User: The target is a GIY-YIG nuclease family protein from the Terrabacteria group, possibly a single domain of it.

Target sequence: MDQDLHGLEATNKVDWVALAHGGGYLKVGIAQTLEWDGSDRTLGLLQAKWSTCLAFAAGGELRKLYPDHAALPWKIVLSCQSEPDERTKEFVRRAAETTRQEGGDFIIERQWEAG

Starting nanobody, numbered sequentially: QVQLQESGGGLVQAGGSLRLSCAASGSSRIIDDMGWYRQAPGKQRELVAHSRRDGSTKYADSVKGRFTISRDNAKNTVYLQMNSLKPEDTAVYYCNAIGRARFVSGLIYWGQGTQVTVSS

The two are predicted to dock like this:
């Protein structure tokens, strides 16, 4: 990522939005550039950030920004520079179930495994 | 919605030069960053160069001193001057732009890509 816009501390904003490479879905991004510490504070920030992204994607604001792609599926993407701890992985697994109930998905993109 | 159109790709001999252009059109949204990424067959897409609205630039180590990014804000256009080209520069080059929206810090746009092929 060329720009570290906000990350987990900016819980009231979506960090980035993009059309997936290949064009099959819209990504709603959460940027985590720091190491995962598994703390209650970090998980609380992640939960708040995920909730903001979910409301944005499910609530229609996403499709207003990408009207040419409004029919595409969407996914919330946790973009990680390091492997998350087990507490974070479990949170994402549970949050993904809720996100699917809202018509999307929630996935981890593992930048440390890219290449 | 912003659309990005690349041009200037093609076939060139090693040691040669090419100039890529990318024009942004569509929405009147403010574009903060514009830049170039490339992807060679079997490799991940990598940053080549980007230019922020404030004029600051960043380059991949592999292109420093050979490539120059520049920007014409009046035309919403970014350029990549590629000199001293090597066969390892062969890739599809993608224009990238990052704008802003209410409640979104980075609204990311990509072009379709333009092929650059450097023959030995």
């Amino acid at each position: 990522m060329d720009q570290d816009l906000h990350g987990l501390e900016a819980t009231n904003k979506v960090d980035w939005v993009a059309l997936a490479h290949g064009g099959g879905y819209l990504k709603v991004g959460i940027a985590q550039t720091l190491e995962w510490d598994g703390s209650d504070r970090t998980l609380g920030l992640l939960q708040a950030k995920w909730s903001t992204c979910l409301a944005f994607a499910a609530g229609g604001e996403l499709r207003k920004l990408y009207p040419d792609h409004a029919a595409l599926p969407w996914k919330i993407v946790l973009s990680c520079q390091s492997e998350p701890d087990e507490r974070t992985k479990e949170f994402v697994r549970r949050a993904a179930e809720t996100t699917r109930q809202e018509g999307g998905d929630f996935i981890i993109e593992r930048q440390w495994e890219a290449g | 919605q912003v659309q990005l159109q690349e041009s200037g790709g093609g076939l060139v001999q090693a040691g040669g030069s090419l100039r890529l252009s990318c024009a942004a059109s569509g929405s009147s949204r403010i574009i903060d960053d514009m830049g170039w990424y490339r992807q060679a067959p079997g490799k991940q897409r990598e940053l080549v160069a980007h230019s922020r609205r404030d004029g600051s630039t960043k380059y991949a180590d592999s292109v420093k001193g050979r490539f120059t990014i520049s920007r014409d804000n009046a035309k919403n256009t970014v350029y990549l001057q590629m000199n001293s080209l090597k066969p390892e520069d062969t890739a599809v080059y993608y224009c990238n732009a990052i704008g802003r929206a209410r409640f979104v810090s980075g609204l990311i746009y990509w072009g379709q890509g333009t092929q650059v092929t450097v023959s030995s």

Advisor: All structures and binding effects here come from computation, not measurement.

User: What does mutating the nanobody's R to Y at position 52, in CDR2, do?

Advisor: The predicted effect is neutral. R52 only grazes target D2 and Q3, and tyrosine finds no lasting contact, so little is at stake. The starting design remains the running best.

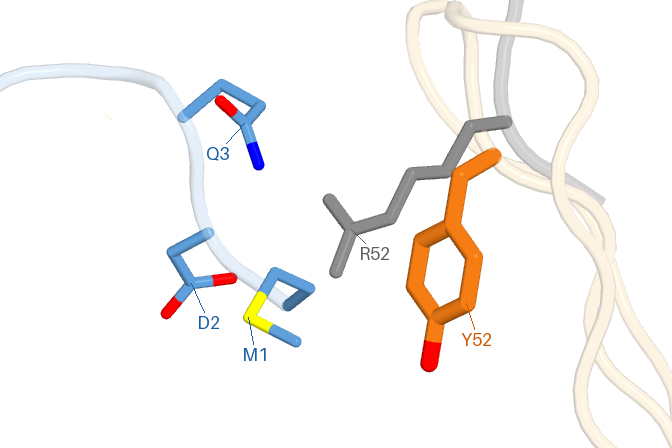
R to Y at position 52 near target M1, D2 and Q3, with the old side chain gray, the new orange and the target blue. Each close-up shows one of several predicted models, with close polar atoms joined by dashes; some don't hold up in repeat predictions, and the text doesn't count them.

User: And in CDR3, F to W at position 103, G to F at 106 and L to W at 107?

Advisor: That is a far poorer predicted binder, and it is dropped. Originally, the backbone at 103 and 106 hydrogen-bonds to the target strand at V14, D15 and V17, while L107 rests against target V17, L65 and Y66. The variant cannot be placed reliably. Three larger side chains may crowd the strand pairing, though none is tested alone.

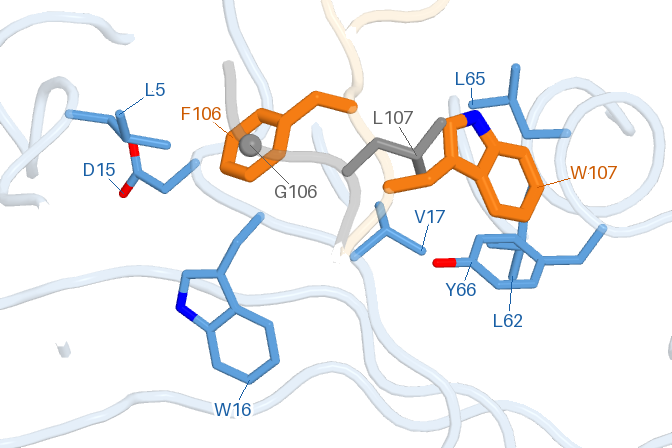
G to F at 106 and L to W at 107, overlaid on the earlier pose near target D15, W16, V17, L65 and Y66.

User: What about N to K at position 96, at the base of CDR3?

Advisor: Predicted binding is essentially unchanged, so the running best stands. Neither residue holds on to the target, and losing the contact between framework Q44 and target G115 appears to cost little.

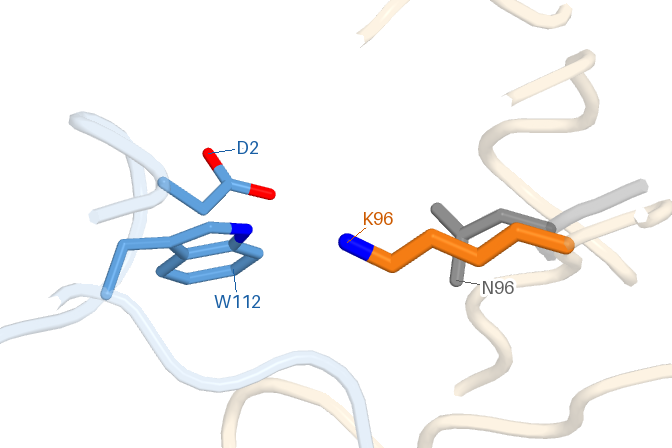
N to K at 96, with target D2 and W112.

User: Next come R to K at position 100 and G to Q at 106, both in CDR3.

Advisor: The predicted effect is positive, making this the running best. K100 forms a salt bridge with target D4, where arginine had no stable partner. Q106 keeps glycine's backbone bonds to target D15 and V17 and adds a side chain against W16. Either gain could be responsible.

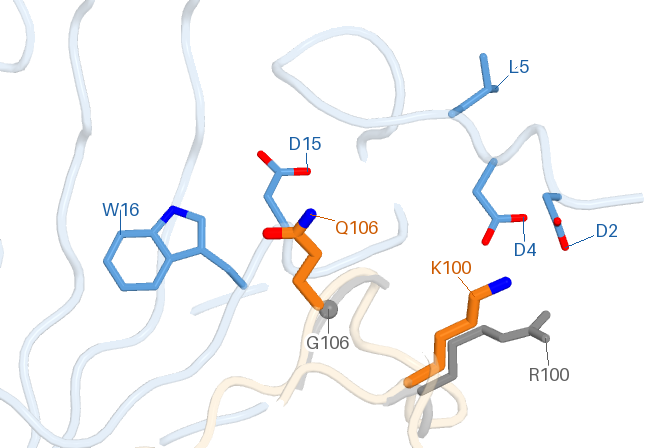
R to K at 100 and G to Q at 106, near target D4, D15 and W16.

User: How about F to Q at position 103, S to N at 105 and L to V at 107?

Advisor: This gives a better predicted binder and takes over as the running best. N105 retains serine's contacts with target V14 and D15 and adds a hydrogen bond to the backbone of L5. Q103 preserves the backbone bond to V14, and V107 reaches the same nonpolar patch as leucine. The binder's R102 gains a backbone bond to target K13, while its Q1 loses a bond to H69. The extra bonds along CDR3 may help, but the mutations share the credit.

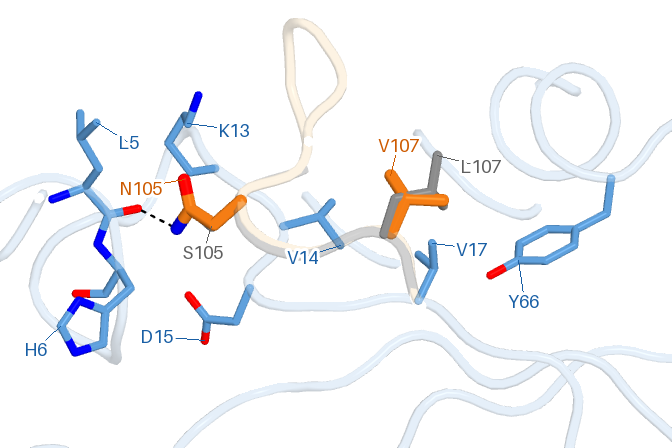
S to N at 105 and L to V at 107, near target L5, V14, D15, V17 and Y66.

User: What follows from R to Y at position 53, in CDR2, with Q to F at 103?

Advisor: There is no real predicted change, and neither is kept. Position 53 makes no lasting contact either way. F103 bonds to target V14 through its backbone just as glutamine does, although binder R102 loses its bond to K13.

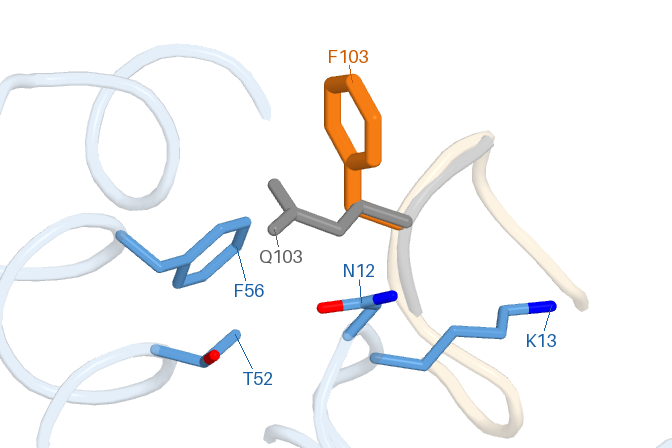
Q to F at 103, near target N12, K13, T52 and F56.

User: And V to L at position 104, in CDR3?

Advisor: The predicted effect is strongly negative, so valine stays. V104 nestles among target V14, W16, V17 and F56, whereas the leucine variant has no dependable binding arrangement. Leucine is also hydrophobic, which suggests that size and shape matter here.

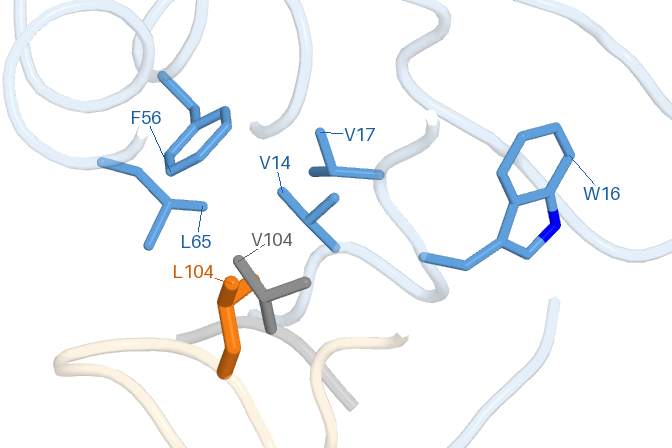
V to L at 104, among target V14, W16, V17, F56 and L65.

User: What do R to T at position 52 and R to S at 102 do?

Advisor: Their predicted effect is negligible, and the running best holds. Position 52 lacks a stable contact before and after. S102 keeps the bond to target K13, which uses the binder's backbone and so needs no arginine. Framework Q1 lets go of target D68 at little apparent cost.

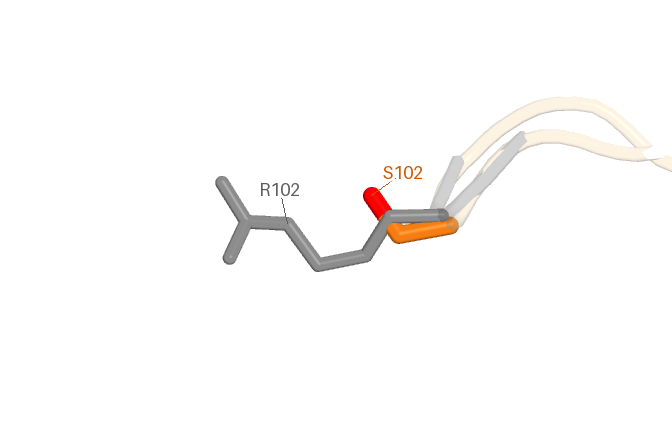
R to S at 102, with no target residue close enough to draw.

User: How does Q to L at position 103 fare with N to G at 105?

Advisor: The pair makes a poorer predicted binder and is set aside. Both positions still bond to the backbone of target V14, and G105 adds a backbone bond to D15. However, asparagine's bond to L5 and its packing against D15 vanish, as does binder R102's bond to K13. Glycine's flexibility may also loosen the strand, though L103 could contribute.

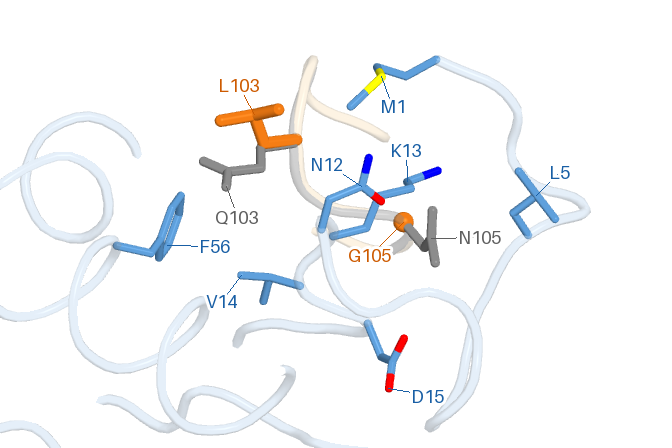
Q to L at 103 and N to G at 105, near target L5, K13, V14 and D15.

User: What about N to V at position 105, Q to I at 106 and V to I at 107?

Advisor: Together they have a large negative predicted effect and are not kept. V105 touches target H6, K13 and D15 but cannot hydrogen-bond to L5. I106 reproduces glutamine's contacts, while I107 keeps V17 and L65 and loses Y66. The missing L5 and Y66 contacts are plausible causes, neither of them isolated.

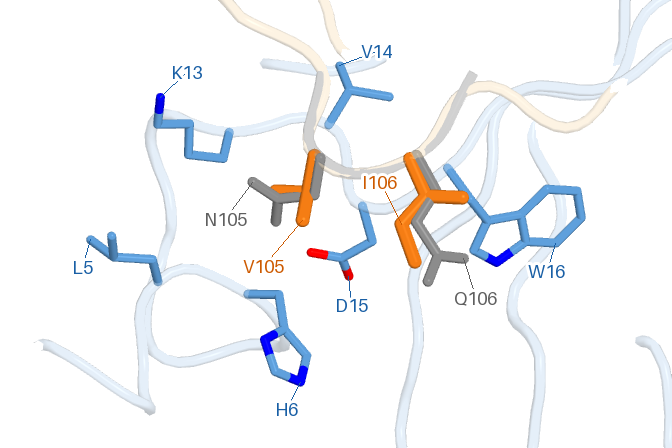
N to V at 105 and Q to I at 106, near target L5, H6, K13, D15 and W16.

User: And V to R at position 104?

Advisor: Arginine makes a much poorer predicted binder, so V104 remains. Valine's contacts with target V14, W16, V17 and F56 give way to no trustworthy placement at all. A long, charged side chain probably suits this hydrophobic pocket badly.

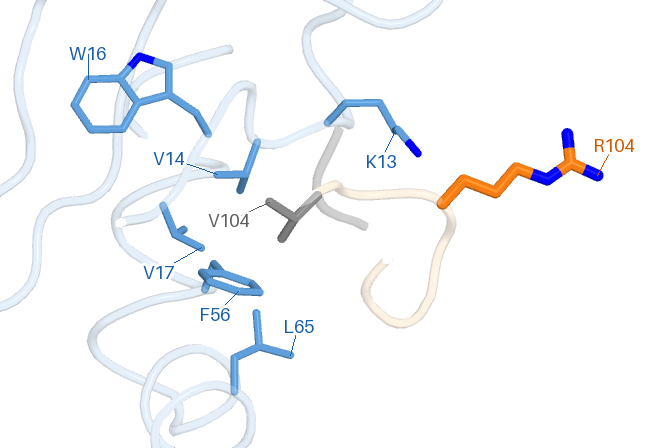
V to R at 104, overlaid on the earlier pose near target V14, W16, V17 and F56.

User: What happens with V to T at position 107 and I to V at 108, in CDR3?

Advisor: The predicted effect is sharply negative, and both are discarded. Polar T107 keeps target V17 but loses L65 and Y66. The shorter V108 retains isoleucine's backbone bonds to V17 and Y66 and its contact with A18, but no longer reaches W16. Binder Q1 also packs less against D68. Backbone pairing seems insufficient without the hydrophobic cover around it.

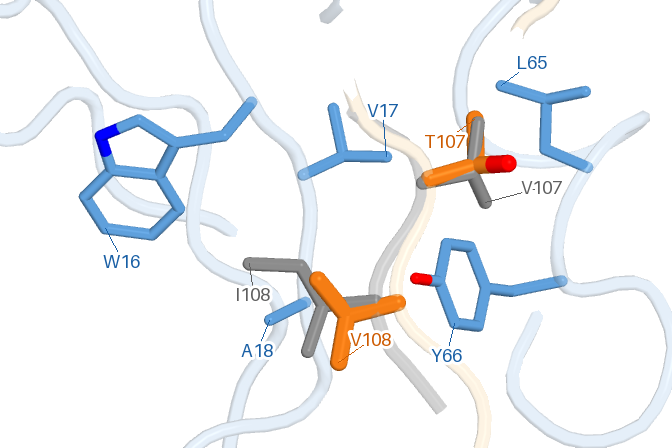
V to T at 107 and I to V at 108, near target W16, V17, A18, L65 and Y66.

User: How about Q to M at position 106?

Advisor: Predicted binding stays about level, and Q106 is retained. Methionine makes the same backbone bonds to target D15 and V17 and also lies against W16, so glutamine's amide appears dispensable.

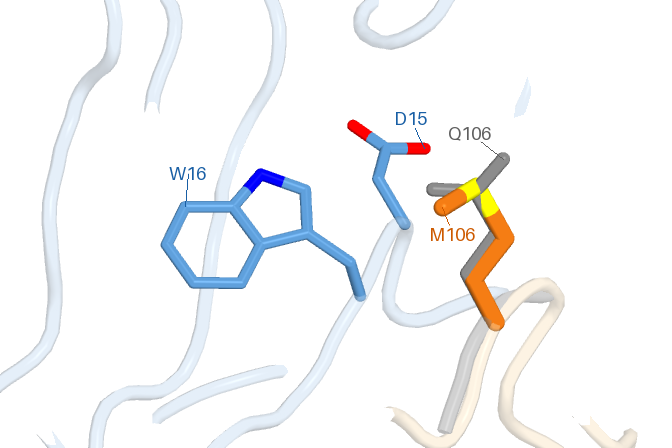
Q to M at 106, beside target D15 and W16.

User: And R to D at position 52, with V to T at both 104 and 107?

Advisor: The result is a far poorer predicted binder, leaving the running best in place. R52 has no firm contact to lose, but the valines cover target V14, W16, V17, F56, L65 and Y66, and the variant finds no convincing placement. Threonine resembles valine in shape, so hydroxyls on these nonpolar surfaces are the likely problem, though D52 is not ruled out.

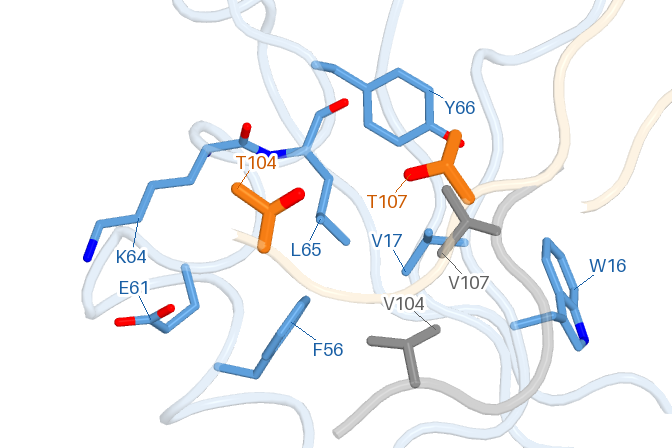
V to T at 104 and 107, overlaid on the earlier pose near target W16, V17, F56, L65 and Y66.

User: What of R to G at position 102, V to I at 107 and I to L at 108?

Advisor: Here the predicted effect is heavily negative, and none carries forward. G102 only brushes target K13 instead of bonding to it, while I107 keeps all of valine's partners. L108 still bonds to V17 but loses W16, A18 and the bond to Y66. Elsewhere, binder V104 loses W16, A101 loses L65 and Q1 loses its D68 bond, despite Q103 gaining N12 and F56. Leucine's different branching may unseat the loop, but so might glycine's flexibility.

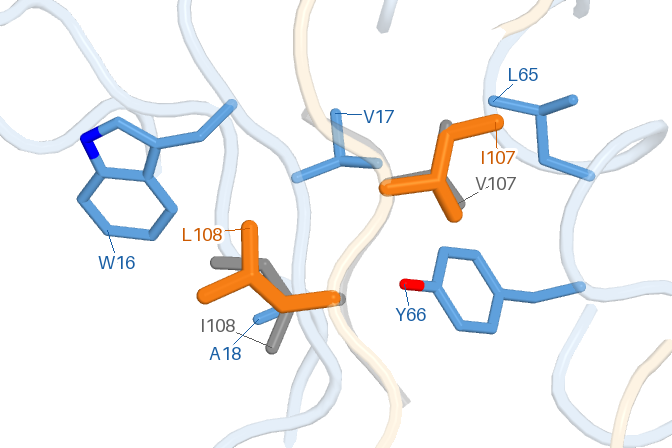
V to I at 107 and I to L at 108, near target W16, V17, A18, L65 and Y66.

User: What does G to L at position 99, in CDR3, do?

Advisor: It yields a better predicted binder, which becomes the running best. Neither residue has a stable target contact. Binder Y109 gains a hydrogen bond to the backbone of target L65, and Q1 regains H69, while A101 leaves L65. The effect seems indirect, perhaps because leucine restrains the loop.

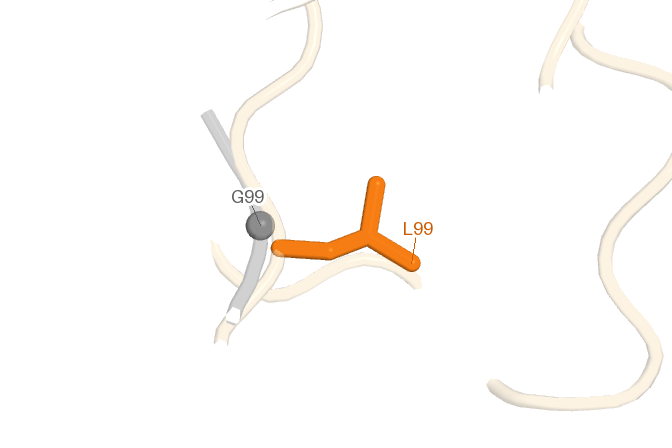
G to L at 99, with no target residue close enough to draw.

User: Which design is best overall, and what does this target want?

Advisor: That one, a far better predicted binder than the start, with a confidently modelled interface. It carries L99, K100, Q103, N105, Q106 and V107, although K100's salt bridge is not among its final contacts.

Final sequence: QVQLQESGGGLVQAGGSLRLSCAASGSSRIIDDMGWYRQAPGKQRELVAHSRRDGSTKYADSVKGRFTISRDNAKNTVYLQMNSLKPEDTAVYYCNAILKARQVNQVIYWGQGTQVTVSS

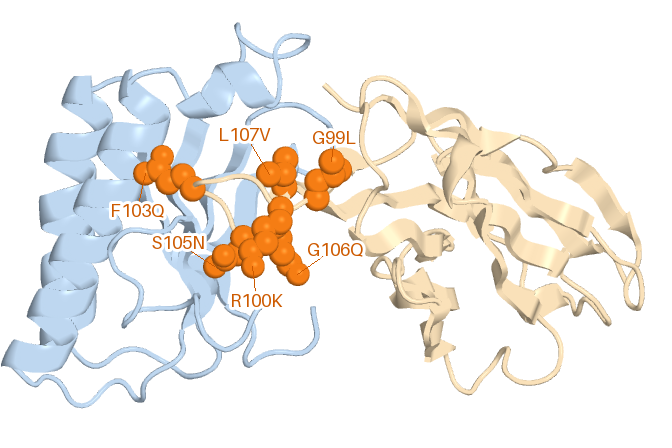
The whole final complex, target pale blue and binder pale orange, with mutated side chains as orange spheres.

The predictions favor a CDR3 that pairs its backbone with target V14 to V17, flanked by closely fitting hydrophobic side chains. On the binder, that means valine at 104 for the pocket by F56, a compact nonpolar residue at 107 for V17, L65 and Y66, and isoleucine at 108 for W16 and A18. They also favor asparagine at 105 to reach target L5, glutamine or methionine at 106 against W16, and leucine over glycine at 99. Binder Q1, Q3, R45, Y109 and W110 add contacts around target H21 and L65 to H69.

Binder positions 52, 53, 96 and 103 look more tolerant. The predictions argue against longer side chains at 104 and, from combined mutations only, against polar residues at 104 and 107, several bulky aromatics along the strand, glycine or valine at 105, and replacing I108.